# Substitutions in a minibinder against an Aphanomyces Complex 1 LYR protein domain-containing protein

The target is a Complex 1 LYR protein domain-containing protein from Aphanomyces.

Target sequence: MAAQTCMGLYRDVCRVAREFPPLMGKKIRFNAREIIRLRRHEQDPVKIKAYLRQGIDDLATLRLVAQTPSLVDAMDRKPQR

Starting binder: MSEDEYYEEIRKELMKRIFKKLKKRIKSKLKKHKKKKPKIGKELLKRFMKAMDRNSEGYLSIVDVILEELANNDELLDVLVKAISN

The predicted pose of the binder on its target:
Amino acid sequence: MAAQTCMGLYRDVCRVAREFPPLMGKKIRFNAREIIRLRRHEQDPVKIKAYLRQGIDDLATLRLVAQTPSLVDAMDRKPQR
Amino acid sequence: MSEDEYYEEIRKELMKRIFKKLKKRIKSKLKKHKKKKPKIGKELLKRFMKAMDRNSEGYLSIVDVILEELANNDELLDVLVKAISN
């Protein structure tokens, strides 16, 4: 159950990652995949529901950041000291 | 403990420390902006604070990479504070 539901979430995360600069998009995809990998064996239905709710909330946050051009542009700049 | 469990525990502990400081930094910078926050700014703040709070409950977050970047890039953090305040 968790693995199939997480595939839909992962697909949506990868789609929104396209709206970020290339390096940040790569980090977003890699982190999402690693979180799913670490959670794929979870069998507690309470924890599975919590992970899904968190993932949906995190996706909404990514979309909101992607819709904030000043943040996206700033991520594309090299860090200041 | 497996390597995966060990890595996850180290990551959680590190993130707790980083996000605790980040929350304080955001609050401090927001005190300089005493304007009413727009709807988008309120939502940005709410979602980032929630994500950092969930980390203290042991939940790794998909947005952790953005929070780490904010913690390590003061220019980006200032842009976020402006977006929240404007």

All structures and outcomes here are computed predictions, not laboratory measurements.

## I62L

Binder Ile62, in the loop before helix 3, packs against target Val13, Ala32 and Asp58, and its backbone hydrogen-bonds to Asn31 and Asp58. Variant I62L is predicted to behave as a binder equivalent to the starting design, which remains the current lead. Leucine keeps these contacts and adds target Gly55, suggesting that the site accepts either aliphatic shape.

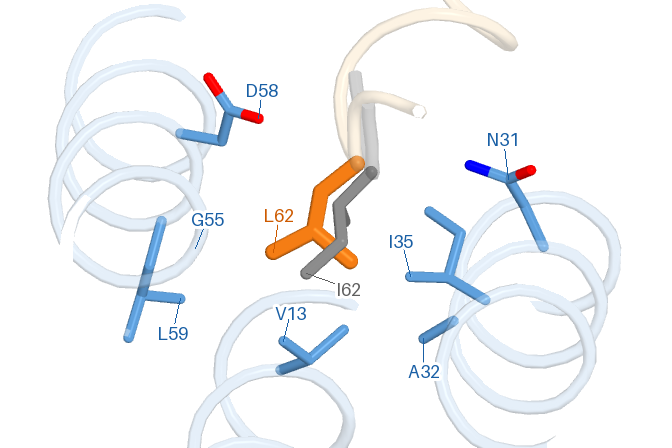
I62L near target Val13, Asn31, Ala32, Gly55 and Asp58, with the old side chain gray, the new one orange and target residues blue. Here and below, any dashes link polar atoms that lie close in one sampled model; a bond that most other predictions lack is treated as absent in the text.

## F48H/V63I/E69Y

Binder Phe48, in helix 2, lies against target Thr61 and Val65. In helix 3, Val63 touches target Asp58, Thr61 and Leu62, while Glu69 contacts Met24 and forms a salt bridge with Lys27. Following F48H/V63I/E69Y, the modelled complex shows severely impaired binding.

His48 hydrogen-bonds to target Thr61 and the Asp57 backbone, Ile63 keeps valine's partners, and Tyr69 shifts to target Met75 and Gln80. The Lys27 salt bridge is lost, as is the one from binder Arg54 to target Asp57. The new hydrogen bonds may not compensate, although no single substitution can be blamed.

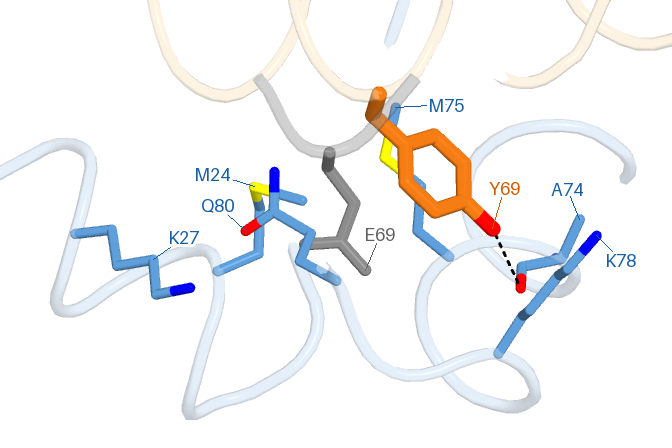
E69Y with target Met24, Lys27, Met75 and Gln80.

## L44Q

Binder Leu44, in helix 2, rests on target Leu64. If the binder acquires L44Q, the complex is expected to be much less stable. Gln44 makes no persistent target contact, and packing changes as far away as binder Ile62 and Val79. A polar amide is probably a poor replacement in a leucine pairing that helps seat the helix.

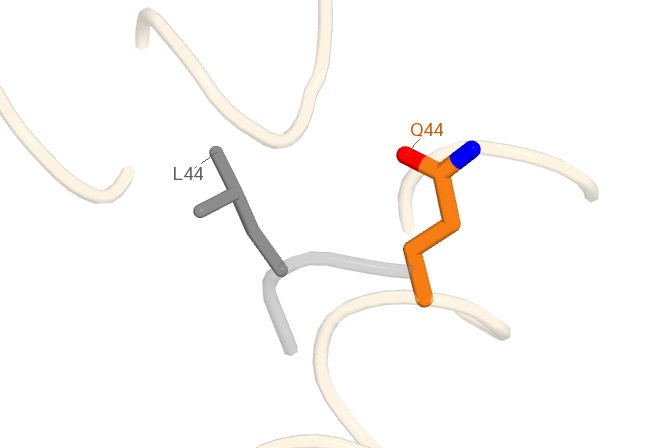
L44Q, with the old binder overlaid on the new pose and no target residue near enough to draw.

## F48K/N73S/L80M

Binder Phe48 contacts target Thr61 and Val65, loop residue Asn73 has no steady partner, and Leu80 in helix 4 touches target Leu71. Predicted binding after F48K/N73S/L80M deteriorates sharply. No reliable pose emerges, so new contacts cannot be assigned. A charge beside target Val65 could be costly, but the three effects are not separable.

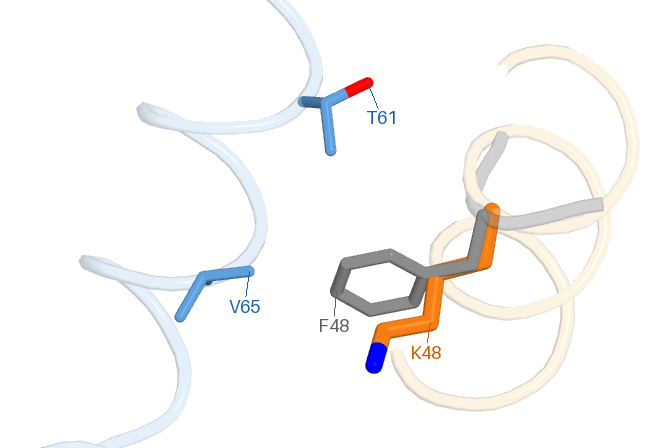
F48K with target Thr61 and Val65.

## F48I

Here the binder's Phe48 ring, which meets target Thr61 and Val65, is replaced on its own. The predicted effect of F48I is favorable for binding, and this variant becomes the current lead. Ile48 only grazes Thr61, while binder Arg47 gains contact with target Ala60. The contacts do not readily explain the gain; a smaller side chain that is still nonpolar may let helix 2 settle more comfortably.

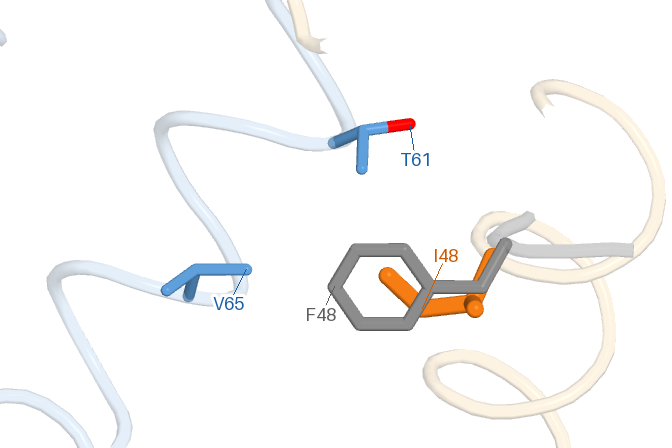
F48I with target Thr61 and Val65.

## V65P

Binder Val65, early in helix 3, packs against target Lys27, Ile28 and Asn31. In the prediction, variant V65P binds about as well as the current lead, and it is not retained. Pro65 keeps the same partners. Binder Arg47 gains a salt bridge to target Asp57, while Glu69 loses its bridge to target Lys27. Proline is often tolerated in a helix's first turn, which may apply here.

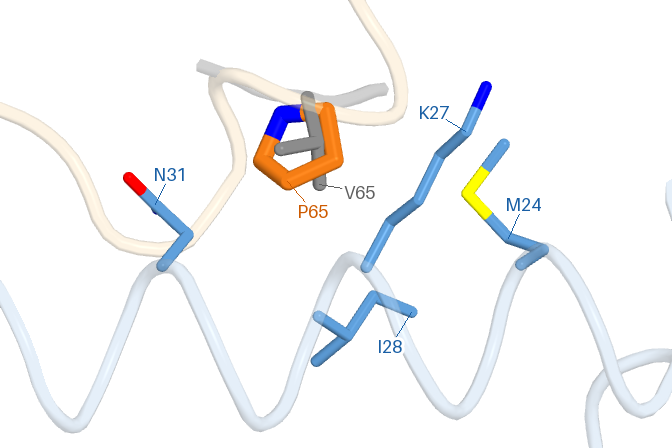
V65P with target Met24, Lys27, Ile28 and Asn31.

## I62L/V65P/E68I

Binder Ile62 sits against target Val13, Ala32 and Asp58, and binder Val65 against Lys27, Ile28 and Asn31. Glu68, in helix 3, has no steady target contact. Following I62L/V65P/E68I, the complex shows improved predicted binding, and all three substitutions join F48I in the current lead.

Leu62 adds target Gly55 but loses the backbone hydrogen bond to Asn31, Pro65 keeps valine's partners, and Ile68 makes no lasting contact. Binder Arg47 now engages both the carboxylate and the backbone of target Asp57. I62L and V65P were each neutral alone and E68I is not tested separately, so the gain could come from E68I or from the combination.

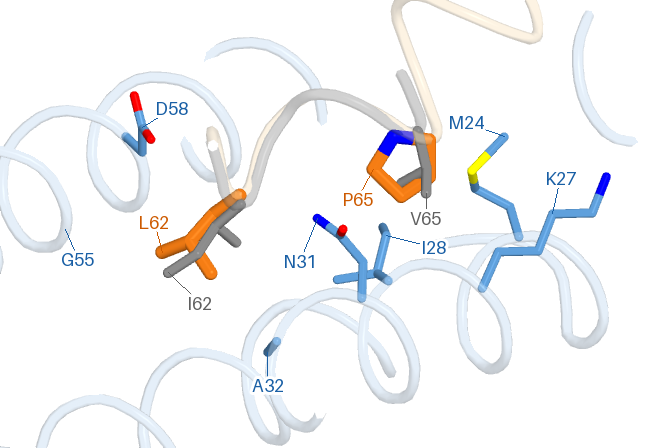
I62L and V65P with target Lys27, Ile28, Asn31, Ala32, Gly55 and Asp58.

## D4W/E43P/K50G

Binder Asp4, in helix 1, forms a salt bridge with target Arg37 and touches Leu38. In helix 2, Glu43 contacts target Leu64 and Lys50 pairs with Asp57. With D4W/E43P/K50G, the complex is expected to be less stable than with the current lead.

Trp4 lies against Arg37 and Leu38 without the charge pairing, Pro43 scarcely reaches Leu64, and Gly50 loses hold of the target. The missing salt bridges could be responsible, as could placing proline and glycine in a helix.

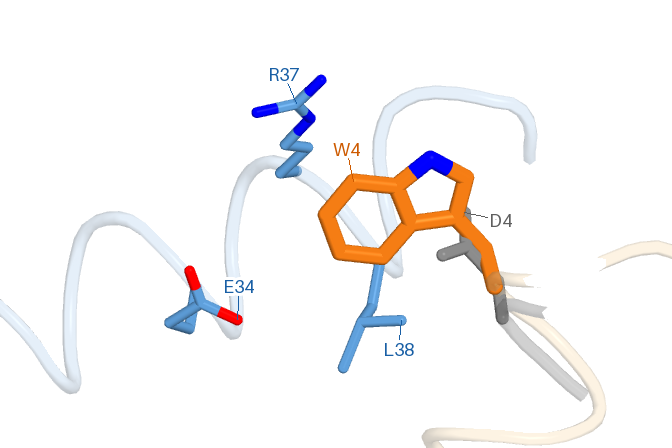
D4W with target Glu34, Arg37 and Leu38.

## S85T

Binder Ser85, at the end of helix 4, makes no steady target contact. Modelled binding after S85T remains comparable, and the current lead is unchanged. Thr85 also stays clear of the target, as might be expected of a conservative change outside the interface.

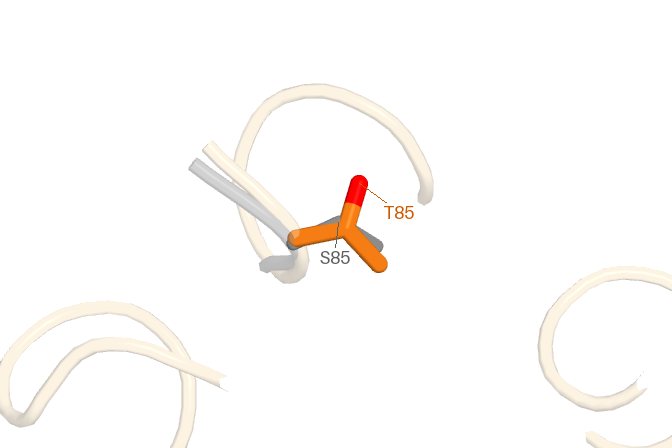
S85T, with no target residue close enough to be shown.

## A51T

Binder Ala51, in helix 2, has no consistent partner on the target. The computed effect of A51T is neutral for binding, and it is not carried forward. Thr51 brushes target Asp58 and Thr61, while binder Arg54 loses packing with Asp58 and binder Tyr59 with target Tyr51. There appears to be room for threonine but no net benefit.

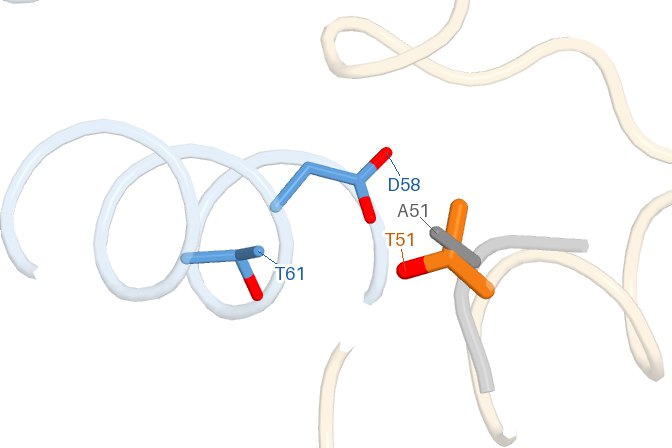
A51T with target Asp58 and Thr61.

## K50E/Y59E/V79A

Binder Lys50 pairs with target Asp57, loop residue Tyr59 packs against target Tyr51 and Gln54, and Val79 in helix 4 contacts target Ser70, Leu71 and Ala74. Variant K50E/Y59E/V79A is predicted to behave as a badly compromised binder.

Glu50 loses target contact, Glu59 switches to a salt bridge with target Arg39, and Ala79 only skims valine's partners. Binder helix 1 also loses contacts with target Asn31, Leu38 and Arg39. Repulsion from Asp57 and reduced packing are both plausible causes.

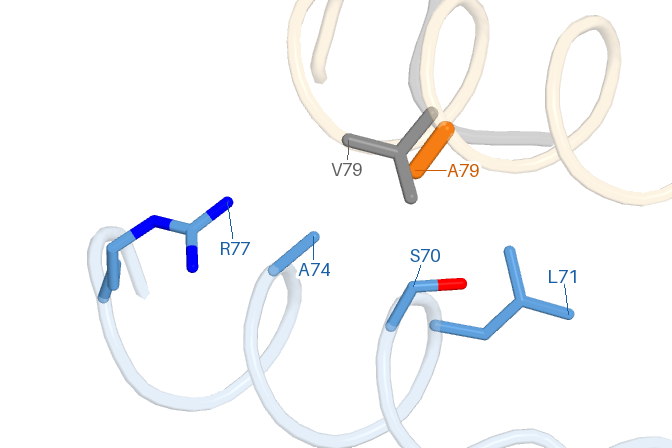
V79A with target Ser70, Leu71, Ala74 and Arg77.

## K50R

This variant changes only binder Lys50, a salt-bridge partner of target Asp57. Following K50R, the modelled complex shows essentially unchanged binding, so the current lead keeps lysine. Arg50 preserves the bridge. Positive charge probably matters more than side-chain shape, consistent with the poorer variants containing Gly50 or Glu50, though both carry other substitutions.

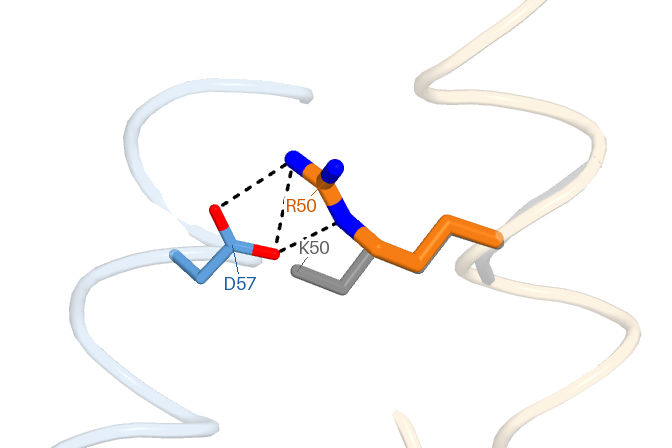
K50R with target Asp57.

## Y59H

Binder Tyr59 lies against target Tyr51 and Gln54. Assuming the binder acquires Y59H, the complex is predicted to be less stable. His59 loses Tyr51 and hardly reaches Gln54, and binder helix 1 gives up contacts with target Leu38 and Arg39. Those helix 1 contacts also vanish in the Glu59 variant, so the larger ring may help position this side of the binder.

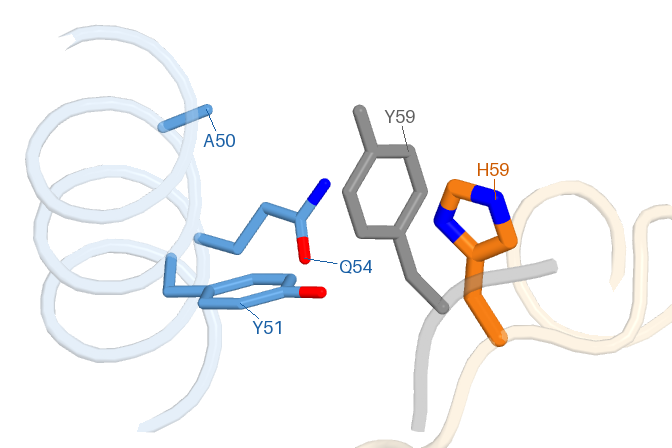
Y59H with target Ala50, Tyr51 and Gln54.

## A83N

Binder Ala83, in helix 4, lightly touches target Thr68 and Ser70. Computed binding after A83N deteriorates greatly. Asn83 gains a hydrogen bond to Ser70 and little else changes, so the contacts do not account for the size of the loss. A larger polar group may fit poorly in this space, or asparagine may weaken the helix.

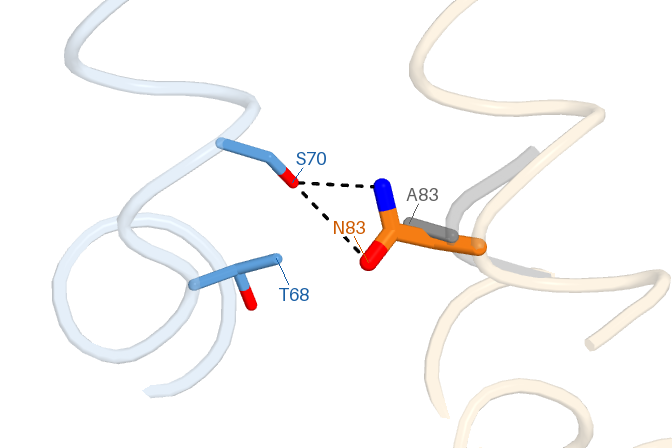
A83N with target Thr68 and Ser70.

## R54N/S61Q/L76D

Binder Arg54, in helix 2, touches target Gln54 and forms salt bridges with Asp57 and Asp58. Loop residue Ser61 hydrogen-bonds to target Asp58 and, through a backbone interaction, Asn31. Leu76, in helix 4, packs against target Leu71, Ala74 and Met75. The predicted effect of R54N/S61Q/L76D is strongly unfavorable for binding.

Asn54 disengages, Gln61 keeps only the Asn31 bond, and Asp76 touches only Ala74. The acidic pair loses partners while a carboxylate faces a hydrophobic patch, and either could contribute.

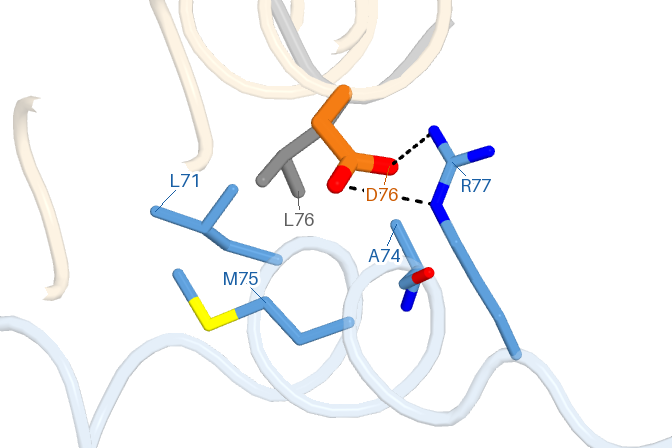
L76D with target Leu71, Ala74, Met75 and Arg77.

## R47I

Binder Arg47, in helix 2, binds the side chain and backbone of target Asp57 and packs against Thr61. Variant R47I is modelled as a much weaker binder than the current lead. Ile47 retains only Thr61. Binder Lys50 and Arg54 also lose their bridges to Asp57, suggesting that Arg47 helps organize the whole charged cluster.

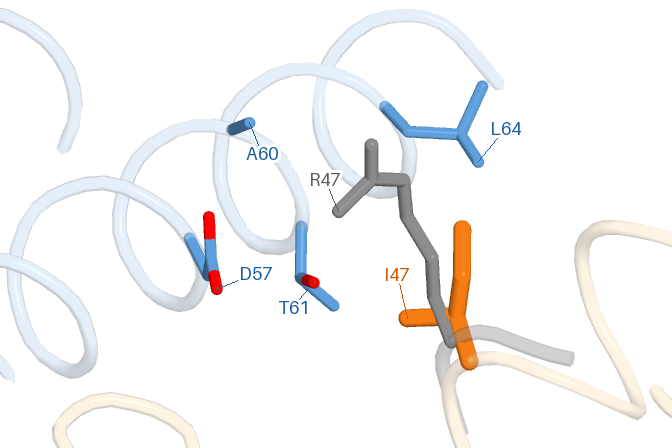
R47I with target Asp57, Ala60, Thr61 and Leu64.

## Final design

The best design overall carries F48I/I62L/V65P/E68I. It is predicted to bind better than the starting binder, with a confidently modelled interface.

Final sequence: MSEDEYYEEIRKELMKRIFKKLKKRIKSKLKKHKKKKPKIGKELLKRIMKAMDRNSEGYLSLVDPILIELANNDELLDVLVKAISN

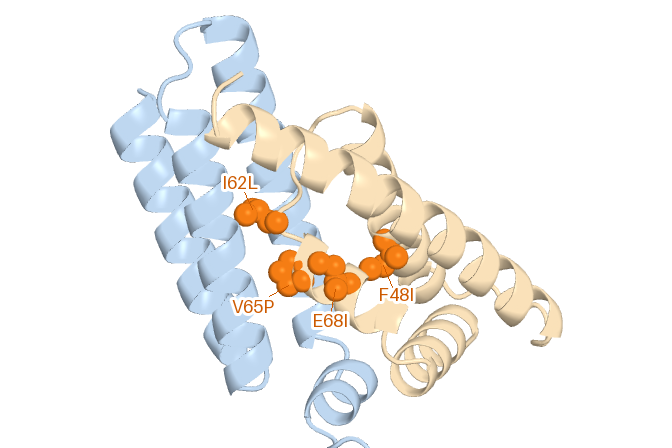
The final complex, with the target pale blue, the binder pale orange and side chains that differ from the start as orange spheres.

## What the target wants from a binder

The predictions favor positive charge facing target Asp57 and Asp58: arginine at binder position 47, lysine or arginine at 50 and, on evidence from a combined variant, Arg54 supported by the Ser61 hydrogen bond.

Around this cluster they favor nonpolar packing. Binder Leu44 meets target Leu64, and isoleucine is preferred to phenylalanine at 48. Leucine or isoleucine at 62 suits target Val13 and Ala32, and valine or proline at 65 suits Ile28. Binder Tyr59 covers target Tyr51, while binder Leu76, Val79 and Leu80 cover the patch around target Leu71, although these three are changed only in combinations. The favored design also has Ile68, whose separate contribution is unknown.

Binder positions 51 and 85 tolerate threonine without gain. The predictions argue against removing the basic side chains, putting polar groups on the hydrophobic contacts, shrinking Tyr59 or replacing Ala83 with asparagine, even where the change creates a new hydrogen bond.